Scientist: The target is a substrate-binding domain-containing protein from Ruminococcus.

Target sequence: MKARVLGMTMAGVVMAGMLSACGTESAAGNEEVSGVIGYLCYDMDQDTEAFADELSAEADSLGYGCRIINLAGNDRKLVSECIGMLNENVDVLVVTPDKSVDAQPVAEAAHDNDVSVVLNGFGSSAVDYDRLVSTTGYAGGKAAAESAVELMTGGN

Starting minibinder sequence: DLEEEAEEFFERFDRLFQKRLEAAKRALRSGDSEDGKPKADKEIRKLIRLYKLGSRFFESEDLGEAMSERVRRARERNQEILKELLQ

Here is the predicted structure of the unmutated complex.
Amino acid sequence: MKARVLGMTMAGVVMAGMLSACGTESAAGNEEVSGVIGYLCYDMDQDTEAFADELSAEADSLGYGCRIINLAGNDRKLVSECIGMLNENVDVLVVTPDKSVDAQPVAEAAHDNDVSVVLNGFGSSAVDYDRLVSTTGYAGGKAAAESAVELMTGGN
Amino acid sequence: DLEEEAEEFFERFDRLFQKRLEAAKRALRSGDSEDGKPKADKEIRKLIRLYKLGSRFFESEDLGEAMSERVRRARERNQEILKELLQ
């Protein structure tokens, strides 16, 4: 069984759900992880909290770090926090936007920085995502973690 | 505080912009080609998209009005850098 670290970085990435997973890789910096998944969530509710919890747990079980940001309904911060995660060298971004089309600037910025994008929401031809997860809750979080790991490894 | 948000956004944006700028400079120095086109062209297009992304943030948000003089000048400097790269 591989050692796993869940990452929390930047003031905007620290959320109540993420704080319960304290001891994340960003603070320690010495845990060997295979990659880091960033999760940008427009607004946490019961379903997206379960999504985030399972995304983190599944990533950890697979040897990956996970960083989670709840935008708390402030869509001005979607792109700003995306750029913050790109500066922190996340390898895949998972996004639960308010509306799926809002993820297009995230997808554009991520791809320009060689980072893949998993959209959680409704599919849209206006968004250049690499994977779509149309379910939420624990099942969605597990699927998103698996998709993100495939994107980080399936390119081999 | 909108001014604080604008400062924070620009700091993050400029860090990423400088990272991509260094990649474009490396590609220019190497002179490498990909698919019959200079690799630098690809890196410069990424810089342009990143600059436009930053501009949309300030133009489409009240943050443009809250932008400090320091941030405004730094954005102008980045625009001039892009103009020089495009010749």

All structures and binding effects here are computed predictions, not measurements.

Do the binder replacements Glu5→Arg and Leu16→Ile improve recognition of the target?

Colleague: No, predicted recognition worsens sharply, and no reliable binding pose emerges. In the parent sequence, both sit on helix 1: Glu5 forms a salt bridge with target Arg76, and Leu16 rests against target Ile83, Leu86 and Asn113. Arginine could repel Arg76 and isoleucine could fit poorly, but this candidate cannot separate the two.

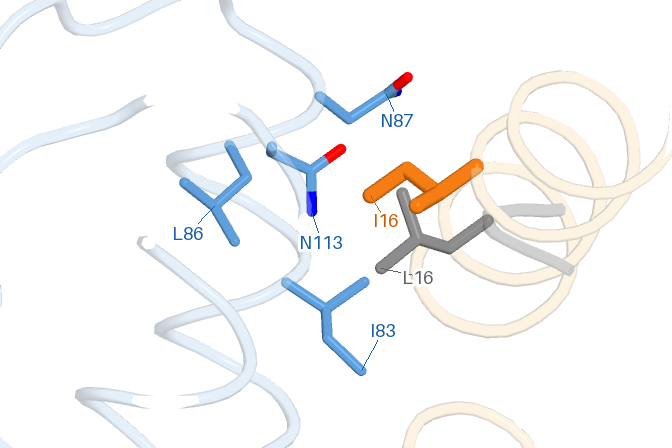
Binder Leu16→Ile, with the old side chain gray, the new one orange, and target Ile83, Leu86, Asn87 and Asn113 blue. Throughout, dashed lines are the polar contacts of just the one model drawn; the discussion ignores those that don't recur across predictions.

Scientist: Is Glu5→Ala with Arg20→Phe an upgrade?

Colleague: No, a large predicted downgrade, with the binder's placement uncertain. Alanine cannot keep the salt bridge to target Arg76. Binder Arg20, on helix 1, only grazes target Asp112 and Asn113, a polar patch that may not suit phenylalanine. Either change could be responsible.

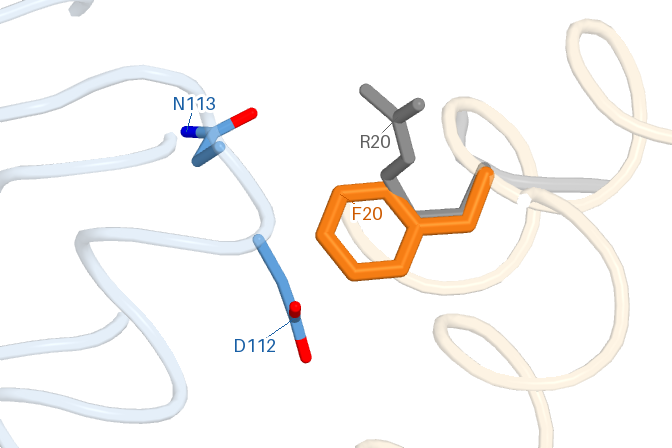
Binder Arg20→Phe beside target Asp112 and Asn113.

Scientist: What is the net effect on binding of Arg15→Lys with Arg20→Ile?

Colleague: Essentially none is predicted, so the parent sequence stays. Lysine on helix 1 leans against target Asn87 as arginine does, and isoleucine just brushes target Asn113. Binder Leu63 loses contact with target Arg76, without evident net cost.

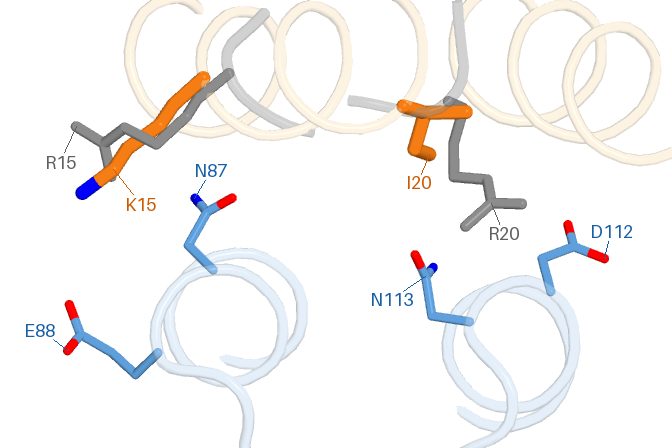
Binder Arg15→Lys and Arg20→Ile with target Asn87, Glu88, Asp112 and Asn113.

Scientist: How do Glu5→Asp and Arg49→Tyr affect the thermodynamic favourability of binding?

Colleague: It is predicted to drop steeply, leaving no dependable pose. Binder Arg49, on helix 2, lies against target Glu108 and forms a salt bridge with target Asp112, which neutral tyrosine cannot do. Aspartate keeps position 5 negative but may be too short for target Arg76. Their separate effects are unknown.

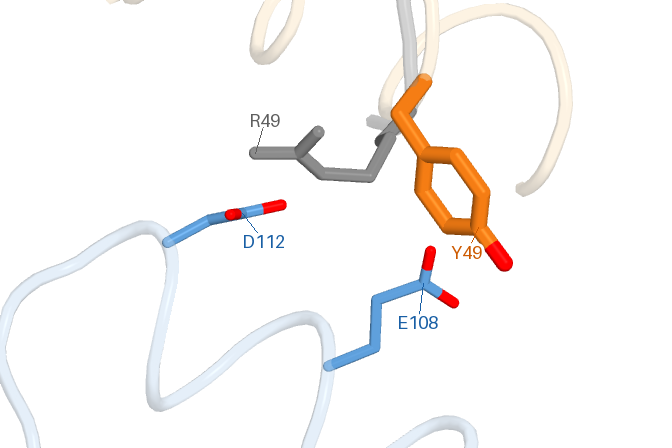
Binder Arg49→Tyr laid onto the parent's pose, near target Glu108 and Asp112.

Scientist: What impact does Leu16→Ile alone have on binding strength?

Colleague: Predicted strength decreases greatly, and the binder has no convincing placement. This replacement is therefore damaging even with binder Glu5 intact. Isoleucine is similarly hydrophobic but branches closer to the backbone, which probably spoils the fit against target Ile83 and Leu86.

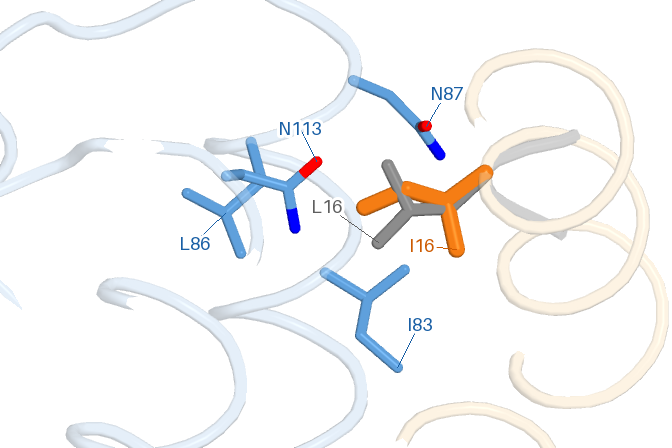
Binder Leu16→Ile among target Ile83, Leu86, Asn87 and Asn113.

Scientist: Does Lys46→Glu confer improved recognition?

Colleague: No, modelled recognition is much worse, with no trustworthy pose. Binder Lys46, on helix 2, lies against target Asp112, with target Asp114 nearby. Reversing its charge probably creates repulsion at this acidic patch.

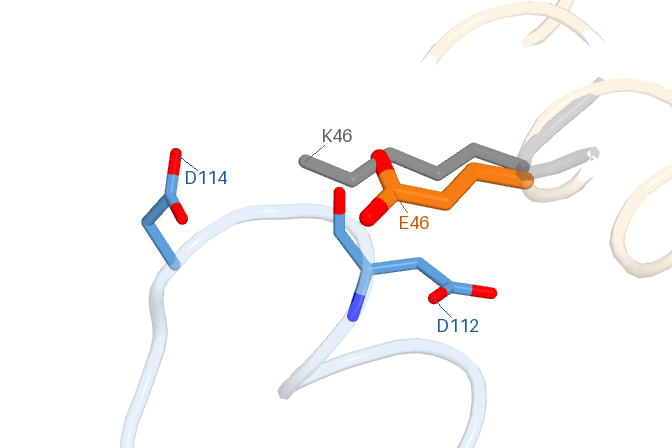
Binder Lys46→Glu laid onto the parent's pose, near target Asp112 and Asp114.

Scientist: Is Arg12→Tyr with Arg49→Ala an upgrade?

Colleague: No, a major computed downgrade, and the pose shifts. Binder Arg12, on helix 1, hydrogen-bonds to target Ser80 and Asn87, the latter through backbone, and forms a salt bridge with target Glu81. Tyrosine instead touches and hydrogen-bonds to target Glu88. Alanine still meets target Asp112, but without a salt bridge.

Binder Leu16 also leaves target Ile83 and Leu86 for Asn87. New contacts, including a salt bridge from binder Arg45 to target Asp114, apparently cannot compensate.

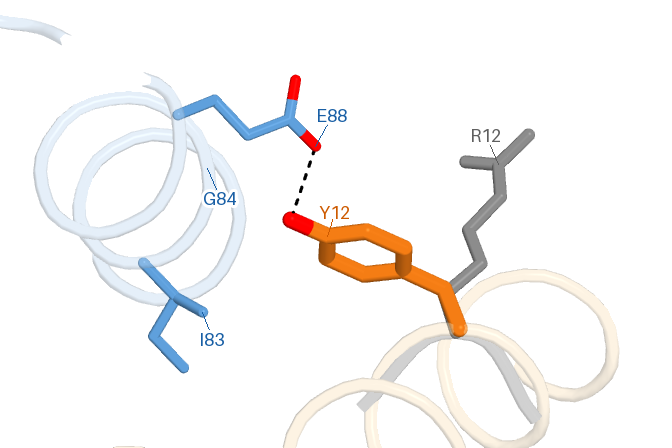
Binder Arg12→Tyr, with the old binder laid onto the new pose, near target Ile83, Gly84 and Glu88.

Scientist: What is the net effect of altering the parent sequence with Glu61→Asp?

Colleague: No net effect on binding is expected, and the replacement is not kept. Neither acid at this binder loop position makes a lasting target contact here, which may be why length matters little.

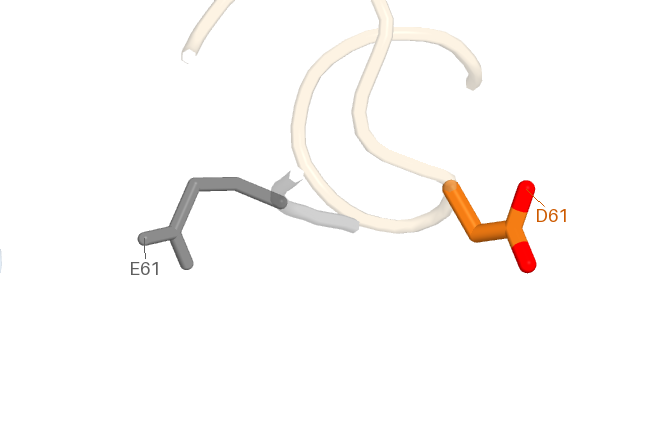
Binder Glu61→Asp, with the old binder laid onto the new pose and no target residue close enough to draw.

Scientist: How does Leu16→Val affect the favourability of binding?

Colleague: It goes far down in the prediction, and the pose becomes uncertain. Valine branches near the backbone like isoleucine and is smaller. It probably lacks leucine's reach toward target Ile83 and Leu86, and it suits a helix less well.

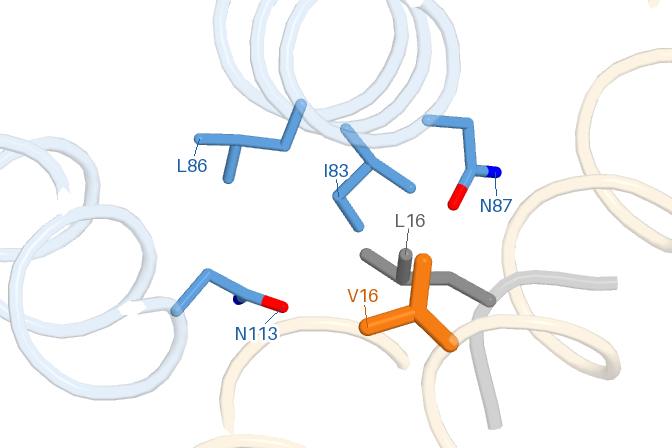
Binder Leu16→Val among target Ile83, Leu86, Asn87 and Asn113.

Scientist: Identify the impact of Leu2→Asp with Phe13→His on binding strength.

Colleague: Predicted strength increases, and this candidate becomes the parent sequence. Both positions are on helix 1. Where leucine only skims target Arg76, aspartate forms a salt bridge. Histidine, like phenylalanine, makes only glancing contact with target Ile83.

Elsewhere, binder Glu5 gains a hydrogen bond to target Asn74, and binder Arg12 settles against target Ser80. Binder Leu63 leaves target Arg76, while binder Glu8 approaches the like-charged target Glu81. The new salt bridge is a tempting explanation, but this pair alone cannot assign credit.

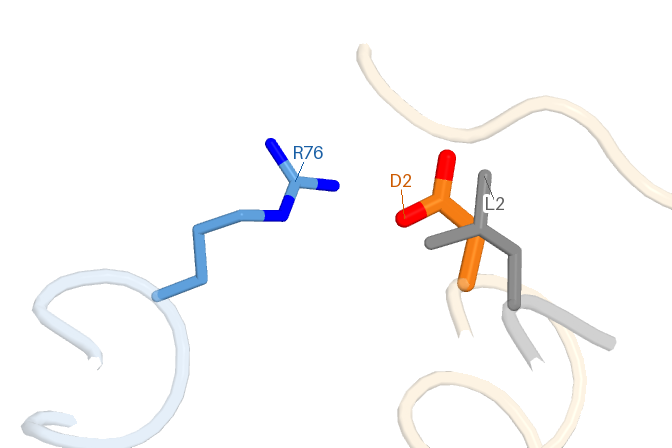
Binder Leu2→Asp beside target Arg76.

Scientist: Do Arg12→Tyr and Lys46→Tyr improve recognition?

Colleague: No, computed recognition worsens severely, with no credible pose. In the parent sequence, Arg12 hydrogen-bonds to target Ser80 and pairs with target Glu81, while Lys46 now has a salt bridge to target Asp114. The tyrosines remove both positive charges facing those acids, and either loss could matter.

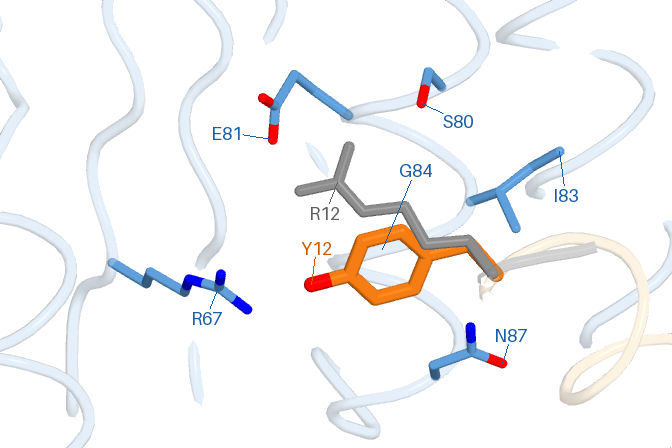
Binder Arg12→Tyr laid onto the parent's pose, near target Ser80, Glu81, Ile83, Gly84 and Asn87.

Scientist: Is Glu8→Trp an upgrade?

Colleague: No, a large predicted downgrade. Tryptophan removes a negative charge on helix 1 near target Glu81 and lies across target Lys77, Ser80 and Glu81. However, binder Arg12 loses a hydrogen bond to Ser80, and binder Arg49 loses contact with target Glu108. The bulky ring may disturb interactions worth more than those it adds.

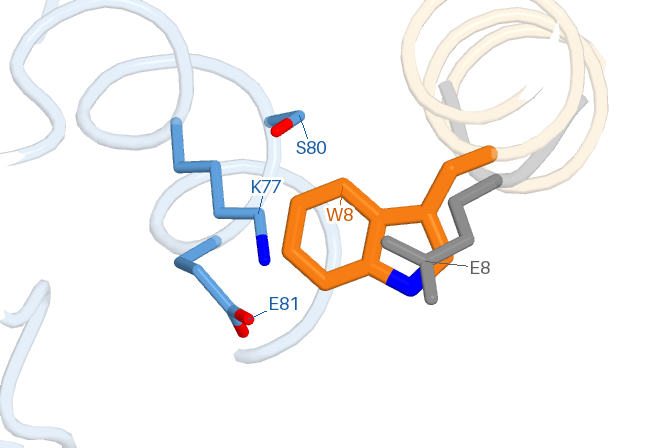
Binder Glu8→Trp with target Lys77, Ser80 and Glu81.

Scientist: What is the net effect of His13→Phe, restoring the starting residue?

Colleague: A large net loss in predicted binding. Since binder Asp2 remains, histidine evidently matters in this background. Both rings merely brush target Ile83, and although binder Arg49 loses contact with target Glu108, the contacts do not clearly explain so large a drop.

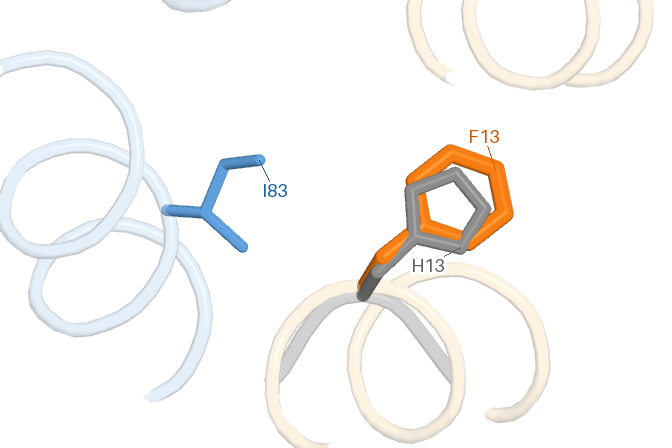
Binder His13→Phe beside target Ile83.

Scientist: How is the favourability of binding affected by Phe10→Leu?

Colleague: It is predicted to go up, and leucine joins the parent sequence. Neither residue at this helix 1 position consistently touches the target, so direct contacts offer no explanation. A change in how the binder's own helices fit together is one possibility.

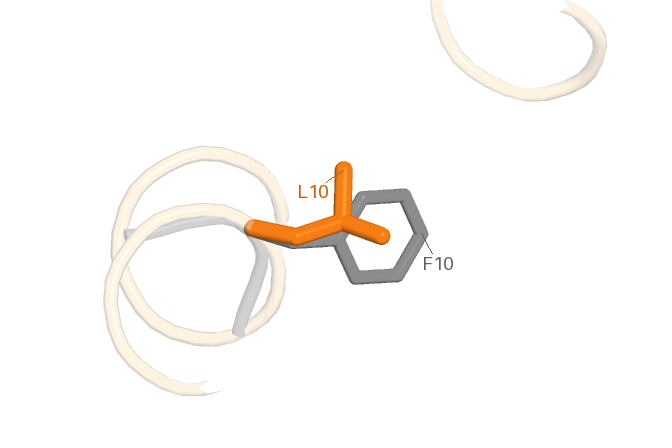
Binder Phe10→Leu, with no target residue close enough to draw.

Scientist: What impact do Pro38→Ala and Phe57→Val have on binding strength?

Colleague: Expected strength decreases sharply, and no clear pose remains. Binder Pro38 lies in a loop without steady target contact, and binder Phe57, on helix 2, only grazes target Arg76. Losing proline's rigidity or phenylalanine's bulk might unsettle the fold, but the contacts do not tell us.

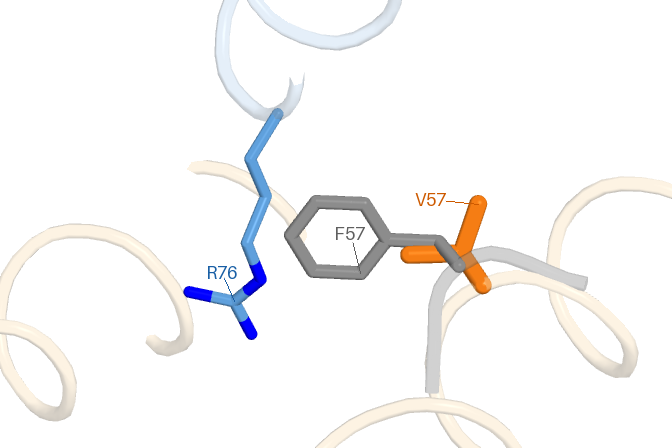
Binder Phe57→Val laid onto the parent's pose, near target Arg76.

Scientist: Does Leu16→Ser confer improved recognition?

Colleague: No, predicted recognition is far worse, and the placement is unreliable. Binder Leu16 now nestles against target Ile83 and Leu86, with a backbone hydrogen bond to target Asn87. Small, polar serine probably cannot cover that hydrophobic patch. Together with isoleucine and valine, it suggests that the site needs leucine's particular shape.

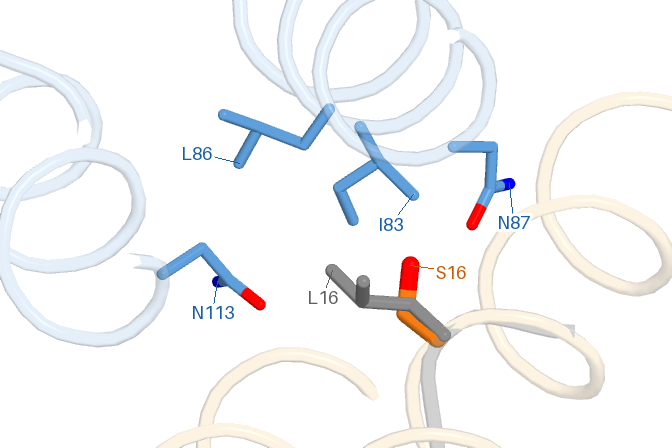
Binder Leu16→Ser laid onto the parent's pose, among target Ile83, Leu86, Asn87 and Asn113.

Scientist: Is Glu11→Arg an upgrade?

Colleague: No, more of a predicted sidegrade, so it is not kept. Neither side chain at this helix 1 position holds a target contact, which probably explains why the charge reversal is tolerated.

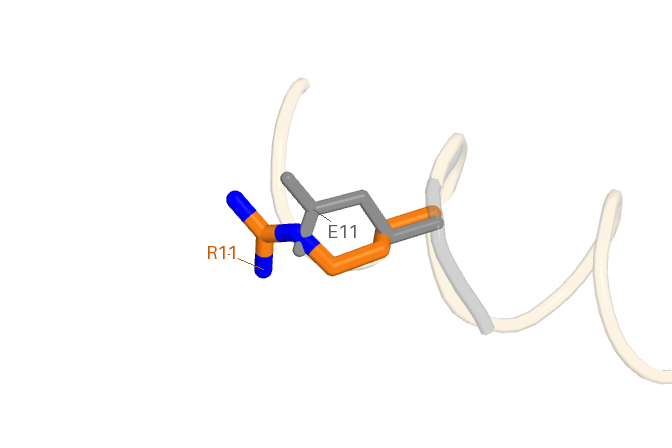
Binder Glu11→Arg, with no target residue close enough to draw.

Scientist: Which design is best overall?

Colleague: The one carrying Leu2→Asp, Phe10→Leu and Phe13→His. It is predicted to bind far better than the starting design, with a confidently modelled interface.

Its sequence: DDEEEAEEFLERHDRLFQKRLEAAKRALRSGDSEDGKPKADKEIRKLIRLYKLGSRFFESEDLGEAMSERVRRARERNQEILKELLQ

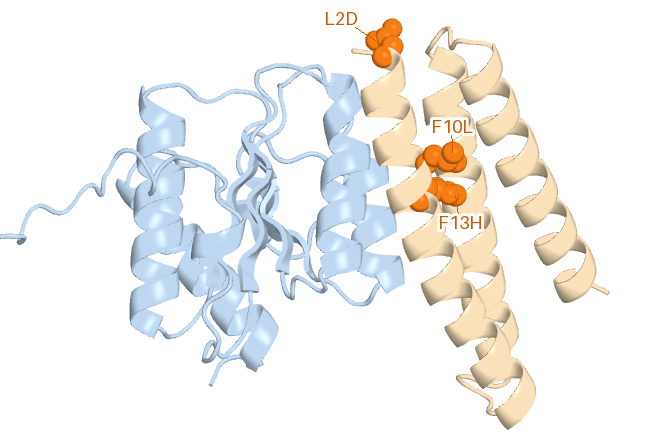
The final complex, with the target pale blue, the binder pale orange, and side chains that differ from the start as orange spheres.

Scientist: What does this target want from a binder?

Colleague: The predictions favour a hydrophobic centre surrounded by complementary charges. At the centre, binder Leu16 covers target Ile83 and Leu86. Binder Phe9 meets target Ser80 and Ile83, and binder Leu53 meets target Val79, though no candidate varies those two.

Around them, the target's acids are matched by positive binder residues: Arg12 for target Glu81, with hydrogen bonds to neighbouring Ser80, and Lys46 and Arg49 for target Asp112. Target Arg76 pairs with acids, in the final model binder Glu5 and Glu61 rather than Asp2. The case for binder Glu5, Arg12 and Arg49 rests on contacts and paired replacements only.

The predictions also favour histidine at binder position 13 and leucine at 10 over phenylalanine, despite little or no target contact. They tolerate arginine at 11, and lysine at 15 together with isoleucine at 20. They argue against isoleucine, valine or serine at 16, a negative charge at 46, tryptophan at 8, and combinations that strip away the salt bridges around the hydrophobic centre.